Substitutions in an antibody Fv against a DUF721 domain

The binder covered a patch of a DUF721 domain-containing protein from Comamonadaceae, made up of a helix end, the loop leaving it, and parts of a neighbouring helix, strand and loop.

Target: MEAPYLAHFAERIGISNSLRIAIDDVLPIGIRAYVKAGPWDEGNWCLLAENNSVAAKLRQLQPTLEAHLRTKGWDIKSTRIKVVKTDNA

Starting heavy and light chains: VH: EVQLVESGGGVVQPGGSLRLSCVASGFSFSKLGMNWVRQAPGKGLEWVAFVFSYSGTTYYAESVRGRFTISRDDSKNTVFLQMDSLRPEDTAIYYCAKGHFYFIGYRAVQILDHWGQGTLVTVSS VL: QSALTQPASVSGSPGQSITISCTGTSSDIGDSDDVSWYRQHPGEAPKAIIFDASKRPSGISNRFSGSKFGNTASLTISGLQAEDEADYYCAAFLDVGRWLFGGGTKVTVL

Co-folded model of the target and the binder:
């Protein structure tokens, strides 16, 4: 039996990184450096914001980000925004 | 083995309605988007509609927008095409097709990698 | 709705190579590499044979190759065989709401 070429074998981390890249041109330039890819699981994608101000801007953009990703072929059920504090280790 | 089996085709008069079904097996139906593609007799292929699995978002060709509705029931591995206000130009073999997405860099690229055998819809007086 | 242009027919003898062209506008083909090709034997459903302009799905013979230059994609069938006699369609996946198909090319093996 031939091996299926068809399965999307990307790791969850690989998918999340691709989504972050795919939204880069719809993010305002001033916040791009403060937005990171978070977990992805079966259409649910988490975006990591470095502070509350960035998170607020992302929340305003969520409908636009989701529509953009869907149009480009990514099946996004939902996005959520999580603020991630900088580690002082 | 991937299998897609369409049903529900038939003969209907203009203005009538039909509902097509496509039962899928051999893959994770609940994780993949599904398409309908049609082929008029002696003509080429025309994409008709698509539905995502996770979001359930639907997309339609302009020629059918407002008249056709794609839907899915993941508990039955079935995708549907409700066709209303049918016209003679809707006469075609209707295929359901599995929309397989390839991950190429950061792009999602869709190929219609498995197709059913099709079901014939004839719209005539 | 725009369409992709293919020749109506192409013929060749067994063992020869043939090429099928697929031409669109720059917004249809020239902006991306997501052109695919489908083969349809009479009375059967189409089967994917090329994706992303030049890549073969598993199980597709290396006699099938694809390329793209400018606004034209090409499918080449080398070592033509009787079973290659079929209709061939190119398609462009521009985005989820927009698939375009060519009108199809009938390949005849002489």
């Amino acid at each position: 039996m031939e091996a299926p070429y068809l399965a999307h074998f990307a790791e969850r981390i690989g998918i999340s990184n691709s989504l972050r890249i795919a939204i880069d041109d719809v993010l305002p330039i001033g916040i791009r450096a403060y937005v990171k890819a978070g977990p992805w699981d079966e259409g649910n994608w988490c975006l990591l914001a470095e502070n509350n101000s960035v998170a607020a801007k992302l929340r305003q953009l969520q409908p636009t980000l989701e529509a953009h990703l869907r149009t480009k072929g990514w099946d996004i059920k939902s996005t959520r925004i999580k603020v991630v504090k900088t580690d002082n280790a | 083995e991937v299998q897609l089996v369409e049903s529900g085709g038939g003969v209907v008069q203009p203005g009538g309605s039909l509902r097509l079904s496509c039962v899928a097996s051999g893959f994770s139906f609940s994780k993949l988007g599904m398409n309908w593609v049609r082929q008029a007799p002696g003509k080429g292929l025309e994409w008709v509609a698509f539905v995502f699995s996770y979001s359930g978002t639907t997309y339609y060709a302009e020629s059918v927008r407002g008249r056709f509705t794609i839907s899915r029931d993941d508990s039955k591995n079935t995708v549907f095409l409700q066709m209303d206000s049918l016209r003679p130009e809707d006469t075609a073999i209707y295929y359901c097709a599995k929309g397989h997405f390839y991950f190429i860099g950061y792009r999602a690229v869709q190929i219609l990698d498995h197709w059913g055998q099709g079901t014939l819809v004839t719209v005539s007086s | 709705q725009s369409a992709l242009t293919q020749p109506a027919s192409v013929s060749g003898s067994p063992g020869q190579s043939i090429t099928i062209s697929c031409t669109g506008t720059s917004s249809d083909i020239g902006d991306s590499d997501d052109v695919s090709w489908y083969r349809q034997h009479p009375g059967e459903a189409p089967k994917a044979i090329i994706f992303d302009a030049s890549k073969r799905p598993s199980g597709i013979s290396n006699r099938f190759s694809g390329s793209k230059f400018g606004n034209t994609a090409s499918l080449t069938i080398s070592g033509l065989q009787a079973e290659d006699e079929a209709d061939y369609y190119c398609a462009a996946f521009l985005d989820v709401g927009r698939w375009l198909f060519g009108g199809g090319t009938k390949v005849t093996v002489l």

Residues are numbered sequentially along each chain. All structures and outcomes here were predicted by computation, and none was measured.

At the start, heavy CDR-H2 lay against target R70, G73 to D75, W40, E42 and G43. CDR-H3 reached target G73, W74, S18 and I21, while light CDR-L3 met target T71. Each design was made from, and compared with, the best so far, called the working design.

The first substitution was heavy Y59I, at a tyrosine that grazed target R70 and T71. The variant showed poorer predicted binding and could not be placed reliably on the target. Such light contact did not explain the loss.

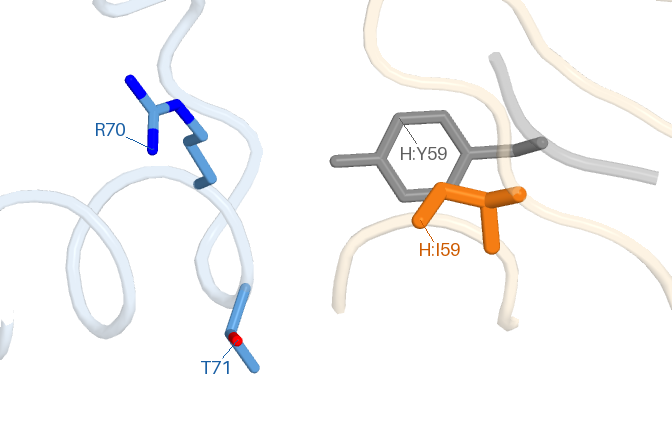
Heavy Y59I beside target R70 and T71, with the old side chain gray, the new one orange and target residues blue. These views use one predicted model apiece and draw its polar contacts as dashes; the description keeps to bonds found in a majority of the models.

Heavy T57V and light D95E changed residues resting on target R70 and T71, respectively. Predicted binding improved, and both were kept. Each held its contact, and light V96 added packing against target T71. Valine, with a methyl in place of threonine's hydroxyl, may have better suited the arginine's hydrocarbon stem.

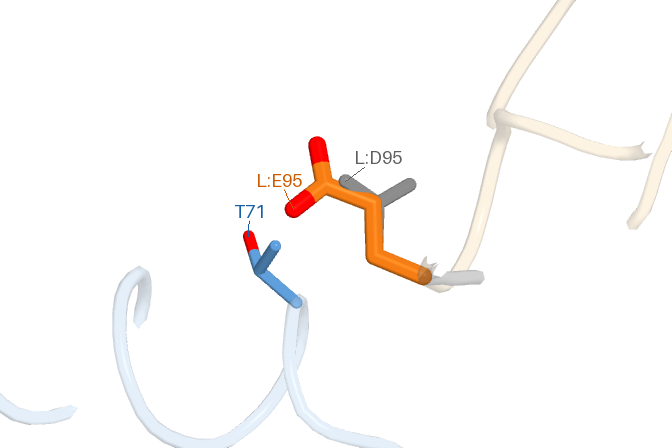
Light D95E beside target T71.

Heavy A108P replaced an alanine that now only brushed target K72 and G73. The modelled grip was about as tight as before, and alanine stayed. Proline lay against target G73 and W74 in a shifted pose, with no net benefit.

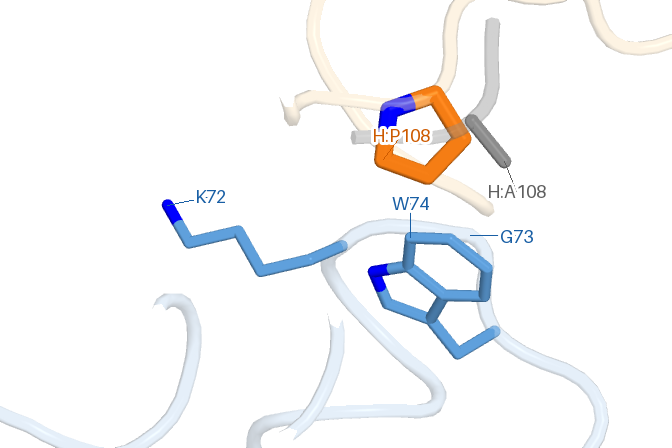
Heavy A108P with target K72, G73 and W74.

Heavy F52L, Y54D and Y106I were combined. F52 had lain against target R70, G73, W74 and D75; Y54 against target E42, G43 and D75; and Y106 against target S18 and I21. If made, this design would probably bind far more weakly. No reliable pose emerged. Three aromatic rings were gone and an acid had been introduced near two target acids, any of which could have contributed.

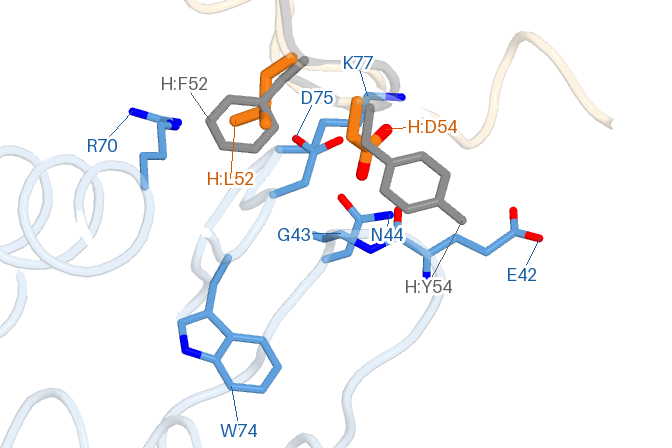
Heavy Y54D and F52L overlaid on the earlier pose, near target E42, R70, W74 and D75.

Heavy F52D changed only the ring spanning target R70 and G73 to D75. For predicted binding it was severely detrimental, again leaving no dependable pose. Aspartate probably covered too little of this surface and brought a negative charge too close to target D75.

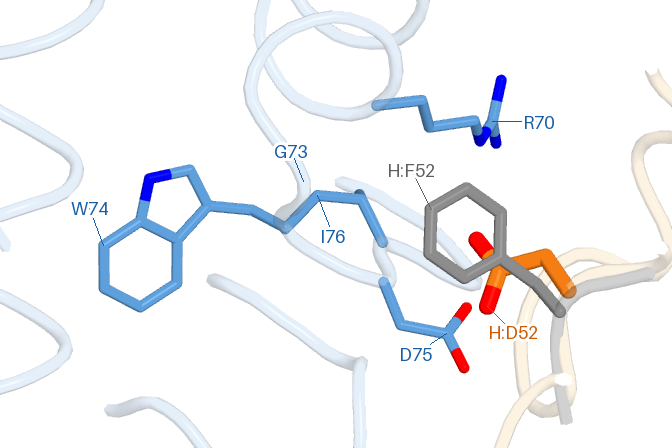
Heavy F52D overlaid on the earlier pose, among target R70, G73, W74 and D75.

Heavy Y59K and Y106F altered the tyrosines bordering target R70 and T71 and touching target S18 and I21, respectively. The variant showed poorer predicted binding. The lysine found no stable partner, and the phenylalanine kept only target I21. Heavy F103 reached target I15, but light V96 lost its packing on target T71. Either substitution could have been responsible.

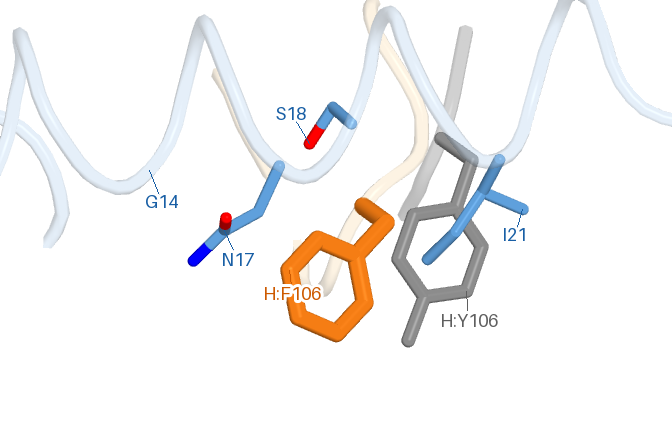
Heavy Y106F near target N17, S18 and I21.

Heavy F101Q replaced a ring lying on target G73. Relative to the working design, computed binding improved, and glutamine was adopted. It hydrogen-bonded to the backbone of target G73. Glycine leaves its backbone accessible, which plausibly favored a polar partner here.

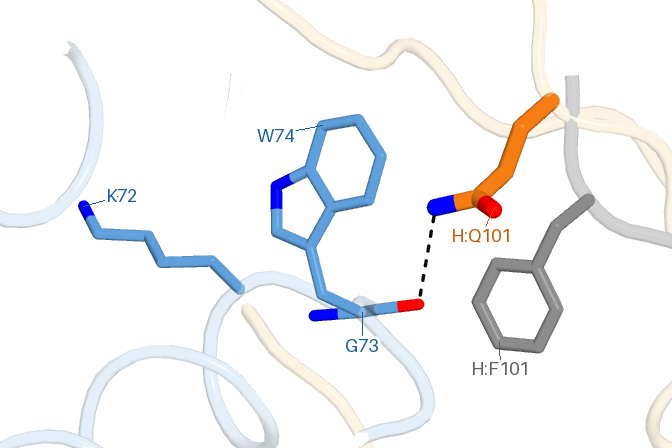
Heavy F101Q with target K72, G73 and W74.

Light E95D restored the shorter acid against target T71. The predicted grip was essentially unchanged, and glutamate stayed. Aspartate made the same contact, suggesting that heavy T57V had supplied most of the earlier paired gain.

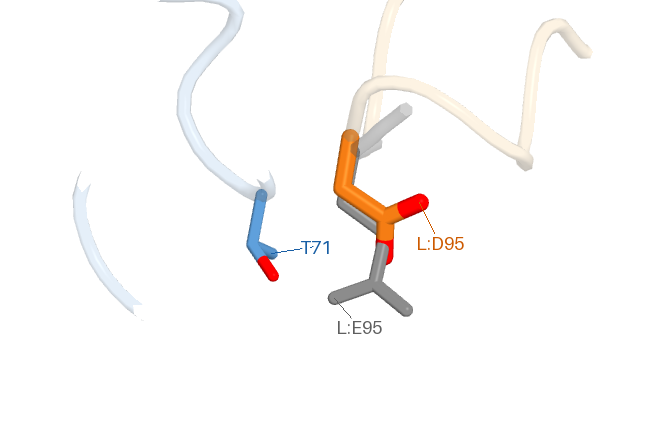
Light E95D beside target T71.

Heavy Y102R changed a residue with no lasting target contact. It was expected to improve binding and joined the working design. Arginine made no lasting contact either, but heavy Y106 gained a backbone hydrogen bond to target W74, and heavy A108 bonded backbone to backbone with target K72 and packed against G73. The effect was probably indirect, through the shape of CDR-H3.

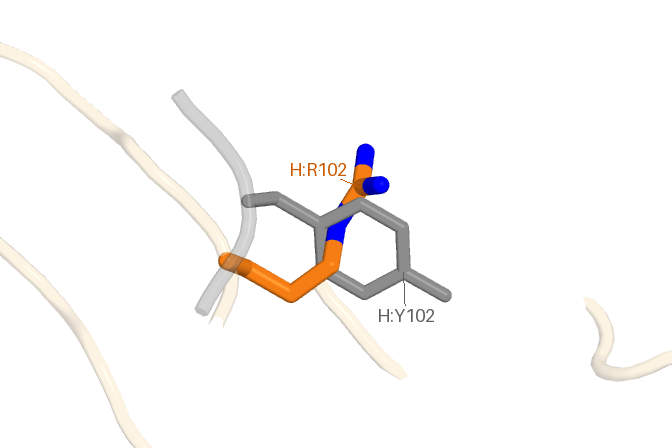
Heavy Y102R, with no target residue near enough to draw.

Heavy A108P was tried again, now at an alanine bonded to target K72 and resting on G73 and W74. For predicted binding it was strongly detrimental, and alanine stayed. Proline kept the packing, but the bond disappeared, as did the hydrogen bonds of heavy Q101 and Y106 and the contact of heavy F103 with target I15. Proline lacks a backbone NH and restricts the chain, so it probably disrupted this particular loop arrangement.

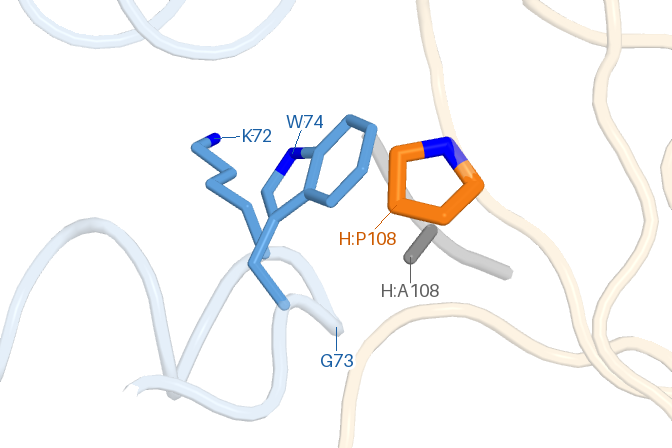
Heavy A108P with target K72, G73 and W74.

Heavy G99Q, F103V and A108P were then made together. G99 had no stable contact, F103 touched target I15 and W74, and A108 met target K72 to W74. The variant showed better predicted binding, and all three were carried forward.

Heavy Q99 stayed off the target, while Q101, V103 and P108 all packed against target W74. Heavy Y106 gained target N17, and light V96 gained target R70. The three CDR-H3 hydrogen bonds were again lost, so the loop seemed to have traded them for a different fit around the tryptophan. No single substitution could be credited, but proline's effect evidently depended on its neighbours.

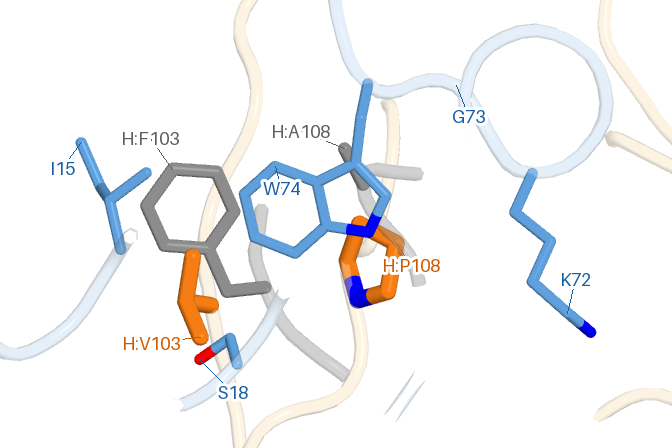
Heavy A108P and F103V near target I15, K72, G73 and W74.

Heavy K31R, at a residue without a steady partner, accompanied light V96G, at a valine touching target R70 and T71. Predicted binding deteriorated. The arginine found no partner, and the glycine kept only the backbone bond to target T71. Light E95 gained a salt bridge to target K72 and light F93 reached target G73, but these apparently did not repay the lost valine packing.

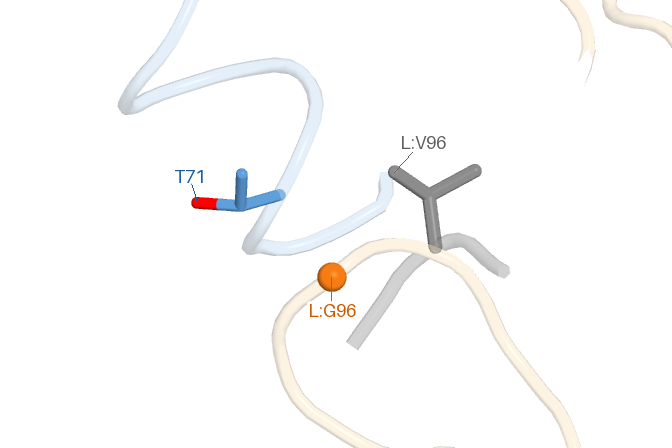
Light V96G beside target T71, with the old binder overlaid on the new pose.

Heavy F52H, Y54R and S55Y changed the ring over target R70 and G73 to D75, the ring against target W40, E42, G43 and D75, and a serine hydrogen-bonded to target D75. The modelled grip was far looser, with no trustworthy pose. Arginine might have complemented the target's acids, but the other substitutions put a polar ring at a packing site and a bulky one in a serine's place.

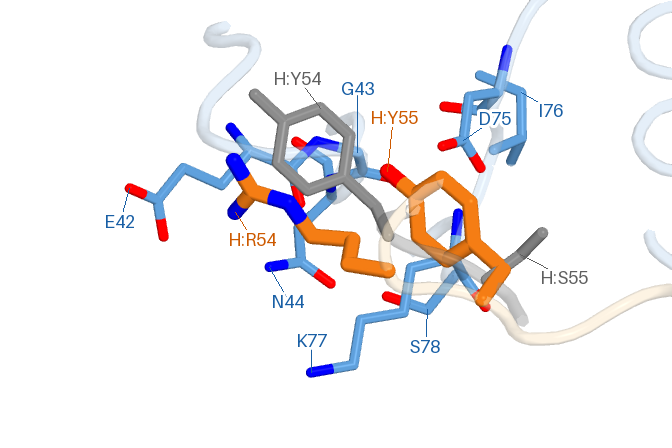
Heavy Y54R and S55Y overlaid on the earlier pose, near target E42, G43, D75 and K77.

Heavy Y106H replaced the ring against target N17, S18 and I21. If made, it would probably leave binding about the same, so tyrosine was retained. Histidine lost target N17, kept the other two and hydrogen-bonded to target S18, apparently an even exchange.

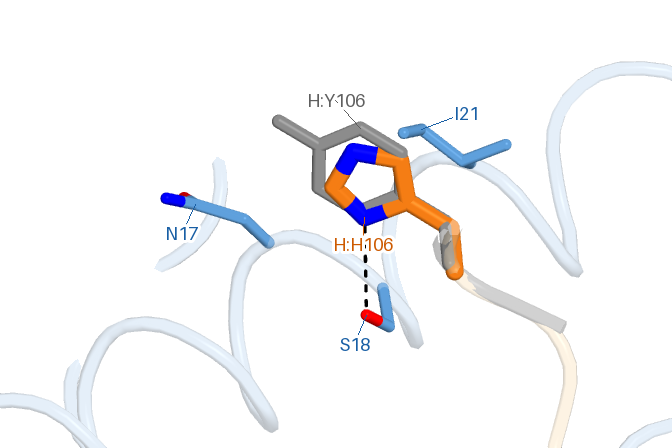
Heavy Y106H with target N17, S18 and I21.

Heavy Y106S and P108M changed that same ring and the proline on target W74. For predicted binding the pair was detrimental. Serine only skimmed target I21, while methionine touched target G73 and W74. Heavy Q101 swapped its packing for the earlier hydrogen bond, and light V96 lost target R70. Reduced coverage of the helix was a likely, though not isolated, cause.

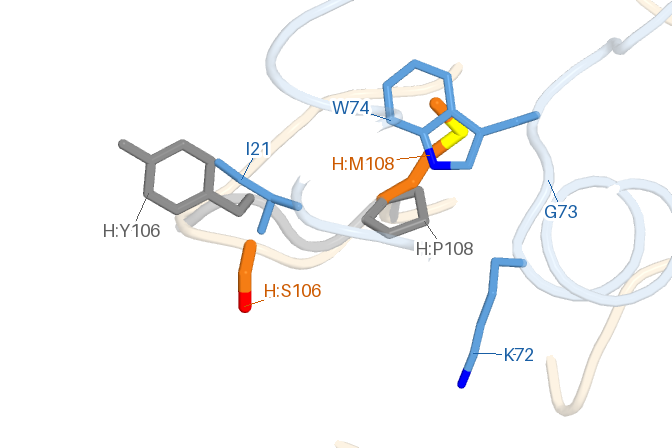
Heavy Y106S and P108M near target I21, G73 and W74, with the old binder overlaid on the new pose.

Heavy F52N, S55M and Y106M replaced the ring over target R70 and G73 to D75, the serine bonded to target D75, and the ring on target N17, S18 and I21. The variant showed far poorer predicted binding and no reliable pose. Losing heavy F52 may have been enough, although the serine hydroxyl and the other ring went too.

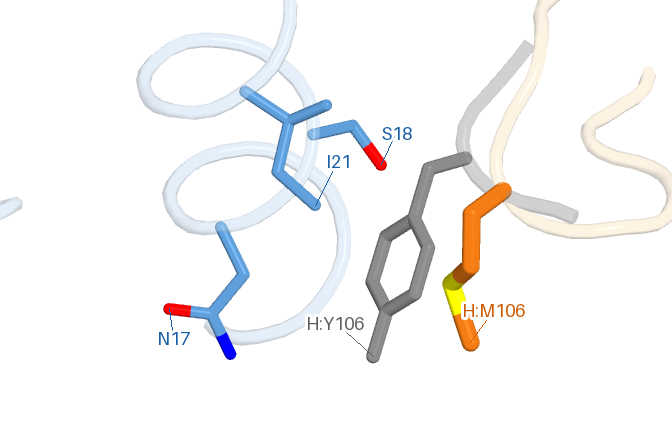
Heavy Y106M overlaid on the earlier pose, near target N17, S18 and I21.

Heavy Y54L and Q101L changed the tyrosine against target W40, E42, G43 and D75 and the glutamine against target W74. Predicted binding deteriorated. L101 still touched target W74, and L54 kept target E42 and D75, including its backbone bond, but lost W40 and G43. New contacts, a heavy K31 salt bridge to target E42 and light V96 against target G73, seemingly could not offset the smaller footprint.

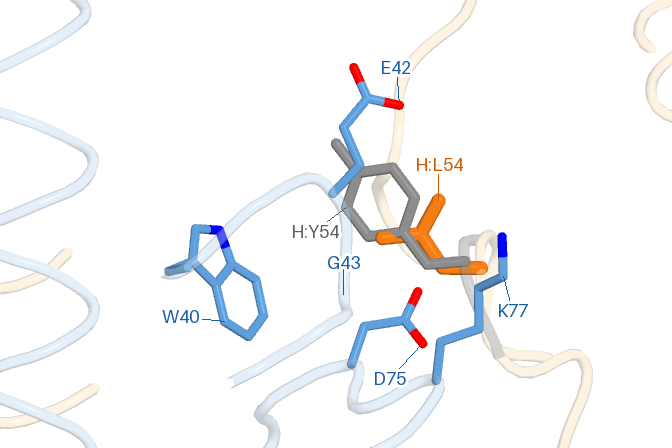
Heavy Y54L with target W40, E42, G43 and D75.

The best design carried heavy T57V, G99Q, F101Q, Y102R, F103V and A108P with light D95E. It had a confidently modelled interface and was predicted to bind far better than the start.

Best design: VH: EVQLVESGGGVVQPGGSLRLSCVASGFSFSKLGMNWVRQAPGKGLEWVAFVFSYSGVTYYAESVRGRFTISRDDSKNTVFLQMDSLRPEDTAIYYCAKQHQRVIGYRPVQILDHWGQGTLVTVSS VL: QSALTQPASVSGSPGQSITISCTGTSSDIGDSDDVSWYRQHPGEAPKAIIFDASKRPSGISNRFSGSKFGNTASLTISGLQAEDEADYYCAAFLEVGRWLFGGGTKVTVL

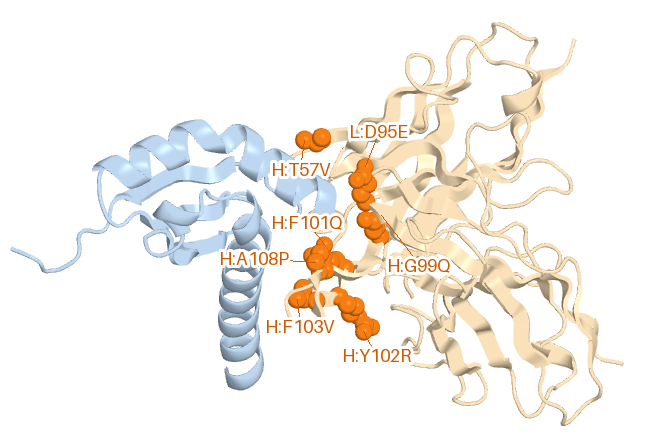
The final complex, with the target pale blue, the binder pale orange and side chains differing from the start as orange spheres.

The predictions favored a binder centred on target R70 to D75. They called most clearly for phenylalanine at heavy 52, since every design without it fared far worse. Target D75 was held by the backbones of heavy 53 to 55 and the small hydroxyl side chain of S55, with tyrosine at heavy 54 extending to target W40. Valines at heavy 57 and light 96 suited target R70 and T71, and either acid served at light 95. Tyrosine or histidine at heavy 106 covered target S18 and I21.

Around target W74, the predictions favored heavy Q101, V103 and P108 as a set, with Q99 and R102 off the interface. They argued against an acid at heavy 52, against replacing heavy Y59, and, less certainly, against shrinking heavy Y54 or light V96 or removing the ring at heavy 106. Proline at heavy 108 was favored only alongside the accompanying changes to its loop.